Fitting a helical minibinder to S-adenosylmethionine decarboxylase

How can a pair of helices grip an exposed sheet where oily, aromatic, polar and charged groups lie side by side? Covering a nonpolar patch is generally favorable, but covering a polar group strips away its water, a cost that a new partner must repay. This is the problem posed by our target, the S-adenosylmethionine decarboxylase proenzyme from Aquificota. All structures and binding outcomes here are computed, not measured.

The target sequence is: MAKTLGVHIVADFYGCDSEILKSADKMAEVFEGAVKHANLNKLSSYYHQFEPFGATGVVVISESHLSFHTWPEHGYVAIDVYTCGDHENAFKAFDYIVEKLKPEKIEKEVHFRGVVNEEEEVTFCASVG

The starting minibinder, 63 residues long, is: SSDTNDDEFEALFQEAFKEFDKIRKEARKNNGNPESIKEIHEAFREAFARVERKVHEFLRSNS

The predicted pose of the binder on its target:
Amino acid sequence: MAKTLGVHIVADFYGCDSEILKSADKMAEVFEGAVKHANLNKLSSYYHQFEPFGATGVVVISESHLSFHTWPEHGYVAIDVYTCGDHENAFKAFDYIVEKLKPEKIEKEVHFRGVVNEEEEVTFCASVG
Amino acid sequence: SSDTNDDEFEALFQEAFKEFDKIRKEARKNNGNPESIKEIHEAFREAFARVERKVHEFLRSNS
Repeated sequence: MAKTLGVHIVADFYGCDSEILKSADKMAEVFEGAVKHANLNKLSSYYHQFEPFGATGVVVISESHLSFHTWPEHGYVAIDVYTCGDHENAFKAFDYIVEKLKPEKIEKEVHFRGVVNEEEEVTFCASVG
Repeated sequence: SSDTNDDEFEALFQEAFKEFDKIRKEARKNNGNPESIKEIHEAFREAFARVERKVHEFLRSNS
């Protein structure tokens, strides 16, 4: 295990293409693609289409999850990418999403979870309470 | 990976989606400025975390 149990990327995307943000199906293609691109192990996914437009979704992976919530009327997407495994996979998934959604502005926070020193017992990420 | 597990997880996420729908409708009433959206996103994240944790615990104990 690296020096942390997990990485949680919390991001706000502004100025995204509203046509993608309106559609649960299009957002699903982006997030399913991100999971495949980053070699994350998908367990299940759930997407919801809001009326008249907008979408929310989550992809559950063995290492935690990815999620989004769109407000197409503002070109805004709220995004979470959370992994317990190799931190690089979280960033690979995130970069893929950035490439597909092409936001004009990103506000991103990166949180490292379960930081332990090398001599202490390592606690699993979000799957363990 | 079983159909029974998928039905249970879908029901859990449907409850979360109803919560999201309420939050989204409130945001639209408030003219949804970006700062309000960030606060609402934090609430979504917490709701997702509860459901996601249950899903992971269930799948892990079945593996």

Each variant is built on and compared with the template, meaning the best design so far.

In the binder's first helix, R28 forms a salt bridge with the target's E73 and a hydrogen bond to its F53 backbone. What does R to L at position 28 do to the interaction? It is predicted to loosen it. No reliable pose emerges, so we can only infer that the arginine's polar contacts help seat this particular template.

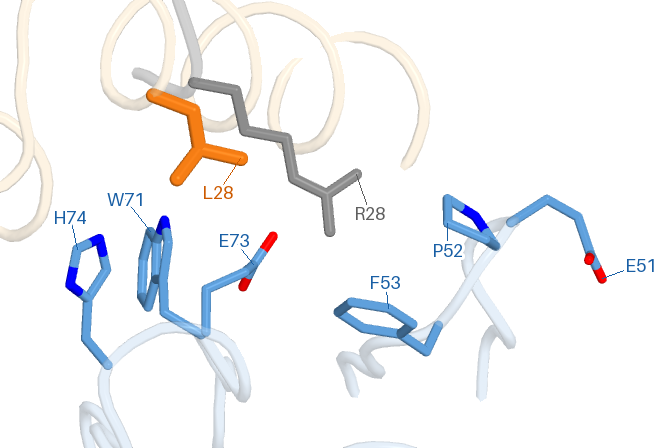
R to L at position 28 near the target's F53, W71 and E73, with the old side chain gray, the new one orange and target residues blue. Dashes in these pictures mark polar contacts in a single prediction; a bond that most other predictions lack is treated as absent in the text.

The next variant pairs F to S at position 13 with L to F at position 59. F13 rests on the target's Y46, V58 and V60, while L59 grazes its L43. Is a colleague right to expect poorer binding? Yes, the prediction agrees. The bound arrangement is uncertain, and although losing a ring from a nonpolar patch is a plausible cause, neither substitution is tested alone.

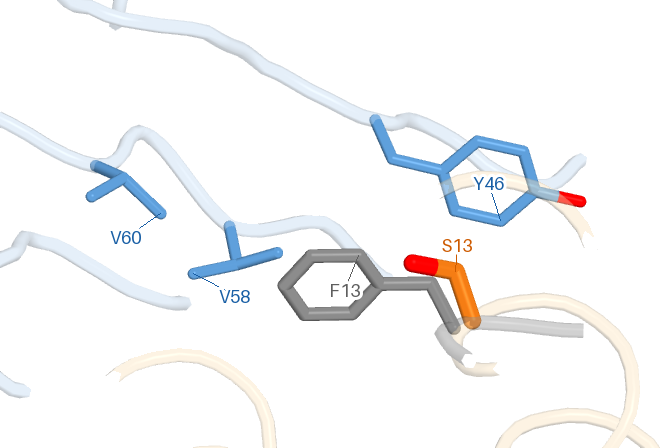
F to S at position 13, beside the target's Y46, V58 and V60.

Binder R24 touches the target's F50, T70 backbone and E73, and I37, in the second helix, lies against the target's H74 and Y76. Do R to G at position 24 and I to F at position 37 undermine the template? No, predicted binding keeps pace, and the template stays. The pose shifts: glycine scarcely reaches F50, while phenylalanine adds the target's W71. Gains along the second helix may offset losses along the first.

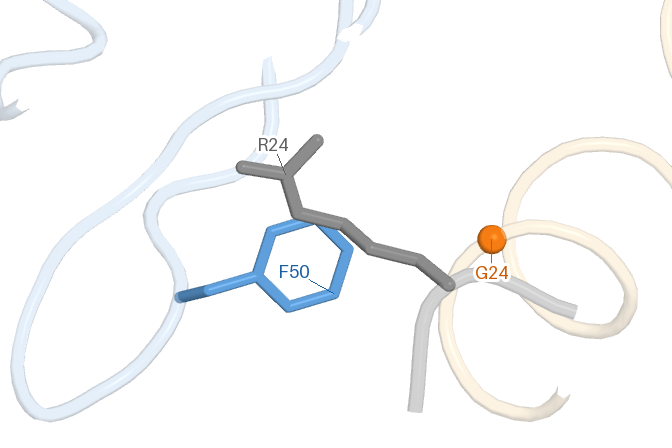
R to G at position 24 near the target's F50, with the old binder laid onto the new pose.

Now take D to E at position 21, R to N at position 24 and R to I at position 28. D21 leans on the target's F50, and both arginines pair with its E73. Would ordering this variant give you a better binder? No, a worse one is predicted. Removing both salt bridges may be responsible, but there is no dependable pose to check.

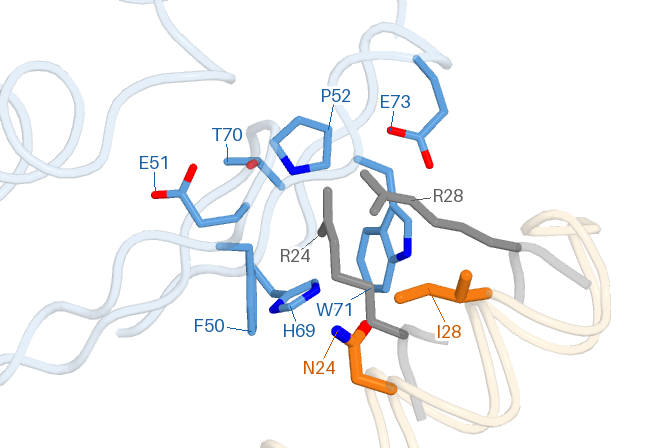
R to N at position 24 and R to I at position 28, near the target's F50, W71 and E73.

Along the second helix, I37 meets the target's H74 and Y76, H41 its A78, and F44 its H69 and W71. Do I to F at position 37, H to M at position 41 and F to T at position 44 amount to an improvement? No, computed binding is neither better nor worse, and none is kept. The placement is too uncertain for contacts to explain why.

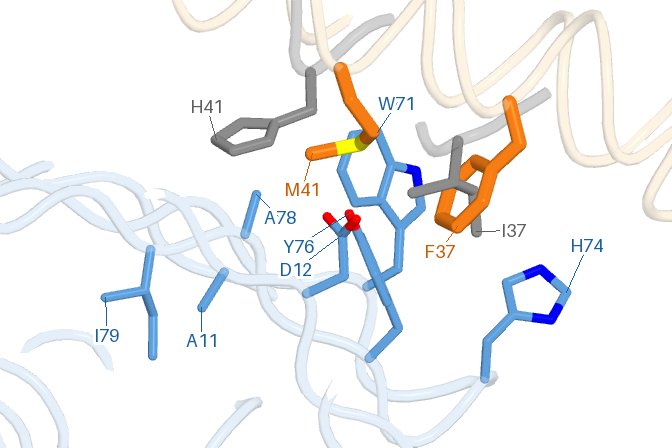
H to M at position 41 and I to F at position 37, near the target's W71, H74, Y76 and A78.

Consider R to N at position 24 with E to V at position 52. R24 engages the target's F50, T70 and E73, and E52 lies against its H65. What happens to the interaction? It is predicted to tighten, and this variant becomes the template. N24 keeps only F50, V52 touches the target's V60 as well as H65, and binder D21 gains a hydrogen bond to the target's H48. Valine probably suits a nonpolar neighbor better than glutamate does, though the credit cannot be divided.

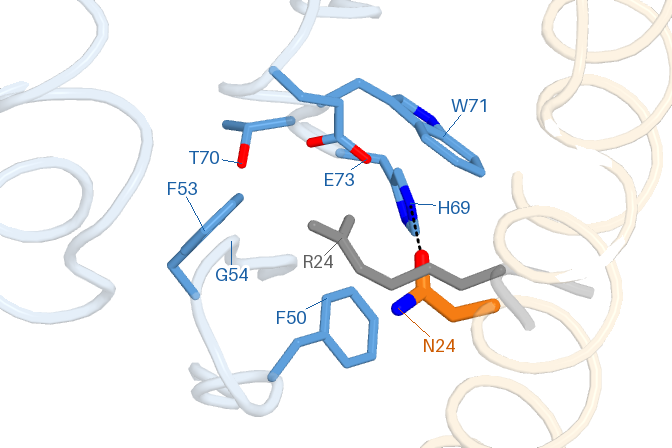
R to N at position 24, among the target's F50, T70, W71 and E73.

Another variant makes G to A at position 32, P to I at position 34 and A to E at position 43. The loop glycine brushes the target's H74, and the other two have no lasting contact. Your colleague suspects weaker binding; do you agree? The prediction is stronger binding, and all three substitutions join the template. I34 now lies on the target's Y14 and Y76, and binder N24 reaches the target's W71, while A32 and E43 add no contact. Covering the tyrosines may help, as may changes in helix stability.

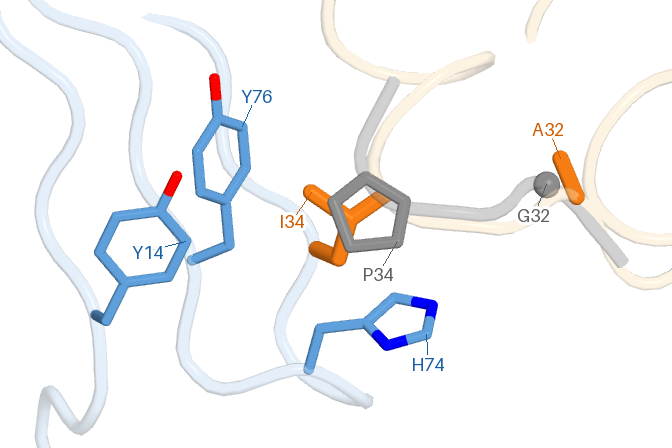
P to I at position 34 and G to A at position 32, beside the target's Y14, H74 and Y76.

In this template, H41 sits on the target's A78 and hydrogen bonds to its D80. Does H to S at position 41 undermine what already works? No, it builds on it, improving predicted binding, and is carried forward. Serine hydrogen bonds to the target's W71, and binder F48 gains contact with the target's H69. This substitution acts alone, and the likely lesson is that a small polar group fits here better than a ring.

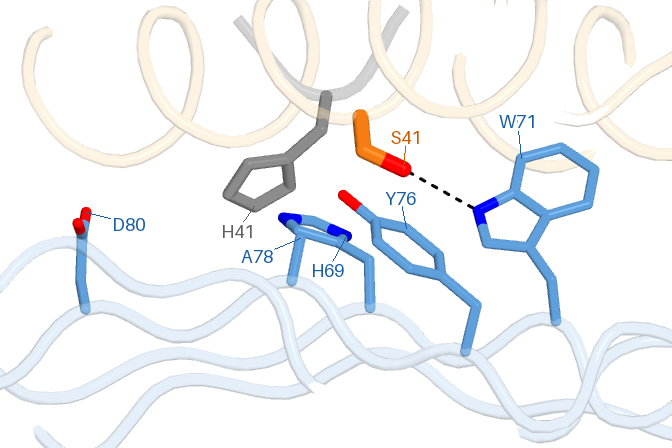
H to S at position 41, among the target's W71, A78 and D80.

Near the start of the first helix, F9 now only skims the target's Y46. Would ordering F to I at position 9 get you a better binder? No, an equivalent one is predicted, so the template stands. Isoleucine settles against Y46, but binder R45 loses its salt bridge to the target's D80. These changes may cancel, or both may matter little.

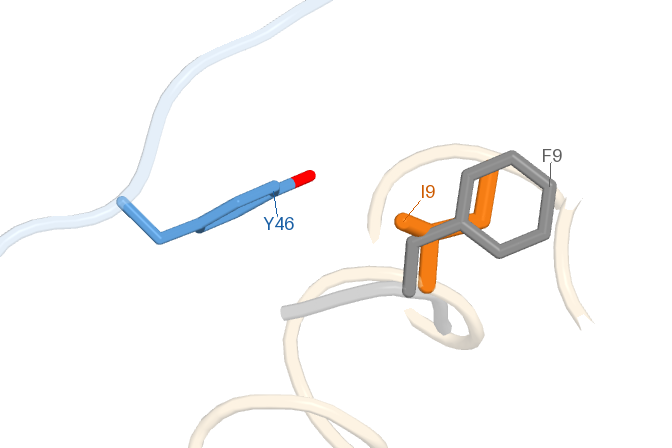
F to I at position 9, beside the target's Y46.

Try I to D at position 37, I to R at position 40 and R to H at position 53. I37 nestles among the target's W71, H74 and Y76, I40 also meets W71, and R53 touches the target's F124. Is this an improvement? No, it is a large predicted regression. D37 hydrogen bonds to W71 and H74, but R40 hardly reaches W71, H53 has no steady partner, and binder N24 and A27 lose W71. Placing charges against these rings probably costs more in lost hydration and packing than new hydrogen bonds return.

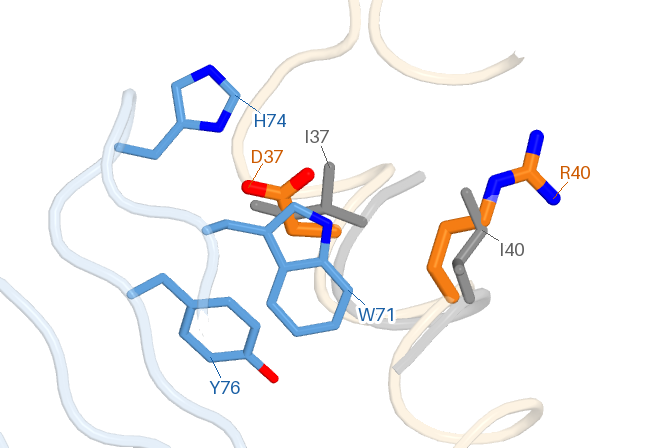
I to D at position 37 and I to R at position 40, beside the target's W71, H74 and Y76.

Binder K38 contacts the target's Y14 and Y76 and pairs with its E107; R45 lies on the target's V10 and pairs with its D80; S63 has no regular partner. How do K to E at position 38, R to Y at position 45 and S to P at position 63 affect the interaction? They loosen it in the model. Y45 touches the target's H8, V10 and D80, and P63 stays free, but both salt bridges vanish and E38 sits near the target's acidic D12 and E107. Charge mismatch is the likely explanation.

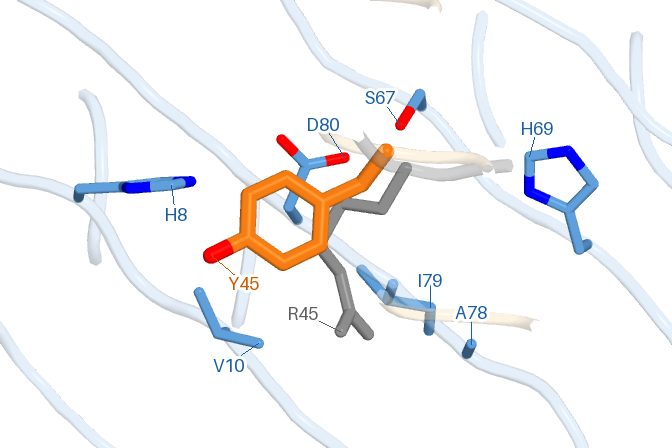
R to Y at position 45, near the target's H8, V10 and D80.

Next come N to H at position 24 and R to T at position 28. N24 rests on the target's F50 and W71, and R28 holds its F53 and E73. Would a colleague be justified in expecting poorer binding? No, predicted binding is comparable, and the template is unchanged. H24 preserves both ring contacts, while T28 only grazes W71 and E73. Either the salt bridge is dispensable in this setting or histidine compensates.

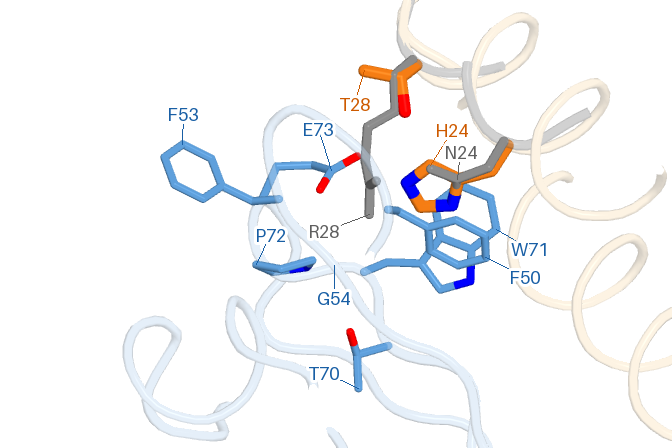
R to T at position 28 and N to H at position 24, near the target's F50, F53, W71 and E73.

Binder F13 spans the target's Y46, V58 and V60, I37 meets its W71, H74 and Y76, and V52 its H65. Do F to L at position 13, I to V at position 37 and V to A at position 52 undermine the template? Yes, predicted binding weakens. V37 keeps its partners and A52 touches V60 and H65, but L13 retains only Y46. As with serine earlier, uncovering the target's valines is a reasonable suspect.

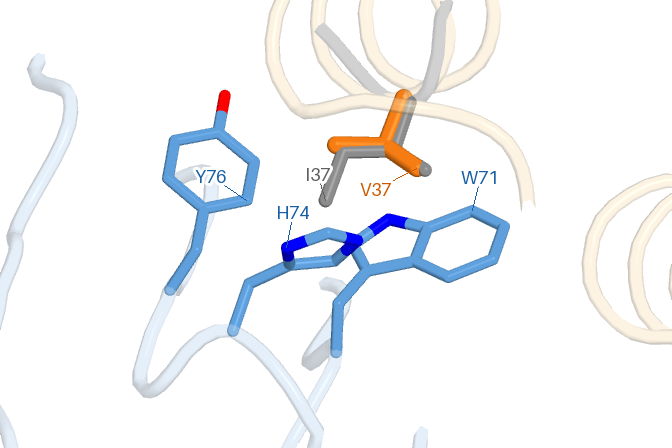
I to V at position 37, beside the target's W71, H74 and Y76.

Suppose you order R to S at position 28 with H to Q at position 56. R28 engages the target's F53 and E73, while H56 hydrogen bonds to its I61 backbone and lies on its S64 and V128. Do you get a better binder? No, the computed result is worse. S28 scarcely reaches E73, and Q56 keeps the hydrogen bond without the packing. Contacts given up with nothing in return probably account for the decline.

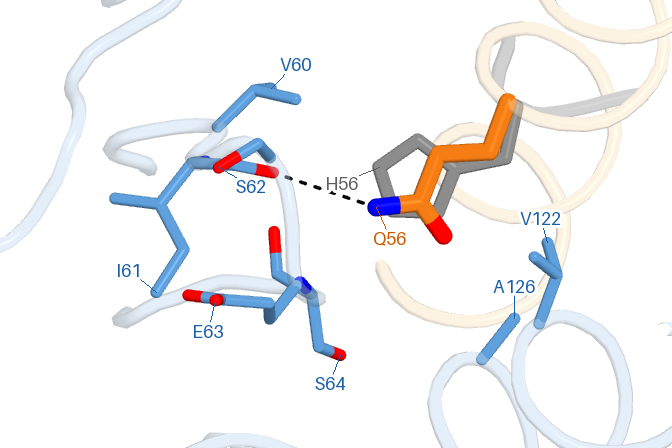
H to Q at position 56, near the target's V60, I61 and S64.

Binder F20 touches the target's F50 and H69, F44 also meets H69, and I37 sits among the target's W71, H74 and Y76. Are F to L at position 20, I to M at position 37 and F to L at position 44 an improvement? No, predicted binding falls sharply. L20 trades H69 for the target's T56, while M37 and L44 keep their partners. With mixed gains and losses elsewhere, the contacts do not explain so large a drop.

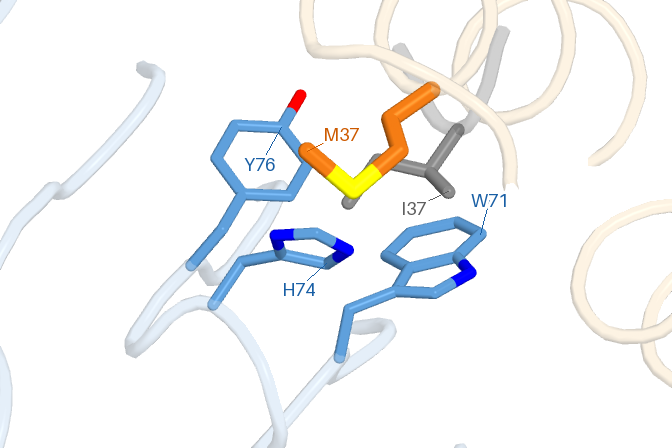
I to M at position 37, beside the target's W71, H74 and Y76.

Now combine D to W at position 21, A to Y at position 32 and R to F at position 60. D21 hydrogen bonds to the target's H48, the A32 backbone to its H74, and R60 brushes its tail. What becomes of the interaction? It is predicted to loosen greatly. W21 lies on the target's F50 without the H48 bond, and binder F20 loses F50. Y32 keeps its backbone bond, and F60 makes no lasting contact. Position 21 may need a polar partner for H48 more than it needs bulk.

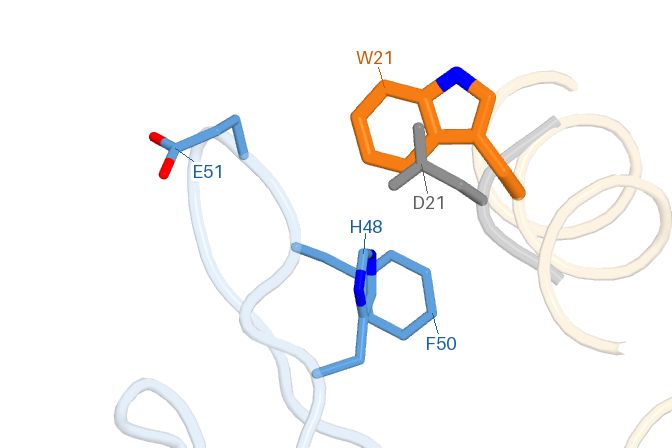
D to W at position 21, near the target's H48, F50 and E51.

Take D to E at position 21, R to I at position 28 and F to K at position 48. D21 bonds to the target's H48, R28 holds its F53 and E73, and F48 covers its G57, V58, S67 and H69. Is your colleague right to expect poorer binding? No, it is predicted to be stronger, and this variant becomes the template. E21 keeps H48 while reaching the target's F50 and E51 backbone, and I28 rests on its W71 and E73. K48 lies along V58 and hydrogen bonds to the target's T56 and the backbone of its G57 and F68, which may repay the cost of tucking in a charge. The same substitutions at 21 and 28 appear in an earlier, poorer variant, so context seems to matter, and no single change can take the credit.

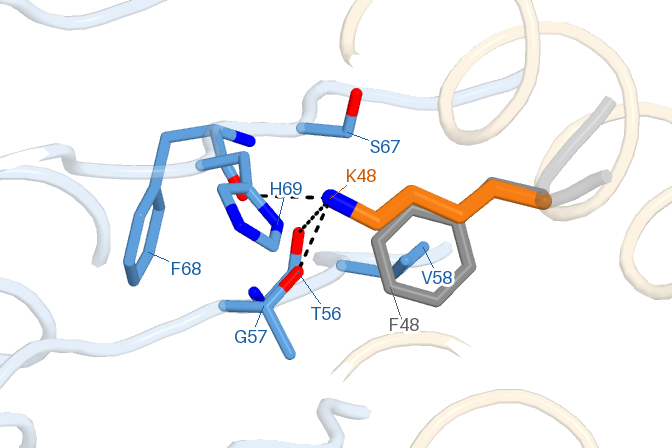
F to K at position 48, among the target's T56, G57, V58 and F68.

This is the best design overall, with a confidently modelled interface and far better predicted binding than the start. It carries E21, N24, I28, A32, I34, S41, E43, K48 and V52.

Its sequence is: SSDTNDDEFEALFQEAFKEFEKINKEAIKNNANIESIKEISEEFREAKARVVRKVHEFLRSNS

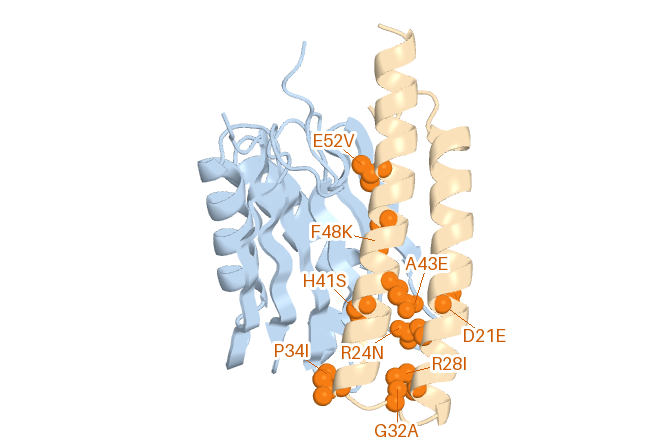
The whole final complex, with the target pale blue, the binder pale orange and side chains that differ from the start as orange spheres.

What, then, does this target want? Most substitutions come in groups, so the lessons are largely inferences. The predictions favor nonpolar side chains over its rings and valines: binder F13 and F17 on the patch around the target's Y46 and V58, isoleucines at 34, 37 and 40 around its W71 and Y76, and valine at 52 by its V60 and H65. They also favor retaining the binder's F20, F44 and H56.

Between these patches, they favor polar groups that reach a partner: an acid at 21 for the target's H48, serine at 41 for its W71, lysine at 48 for its T56 and nearby backbone, and positive charges at 38 and 45 for its D12, E107 and D80. Binder positions 9 and 24 look more tolerant, while the best choice at 28 depends on the rest of the design. The predictions discourage shrinking position 13, putting charges at 37 and 40, placing an acid at 38, and exchanging the acid at 21 for a bulky ring.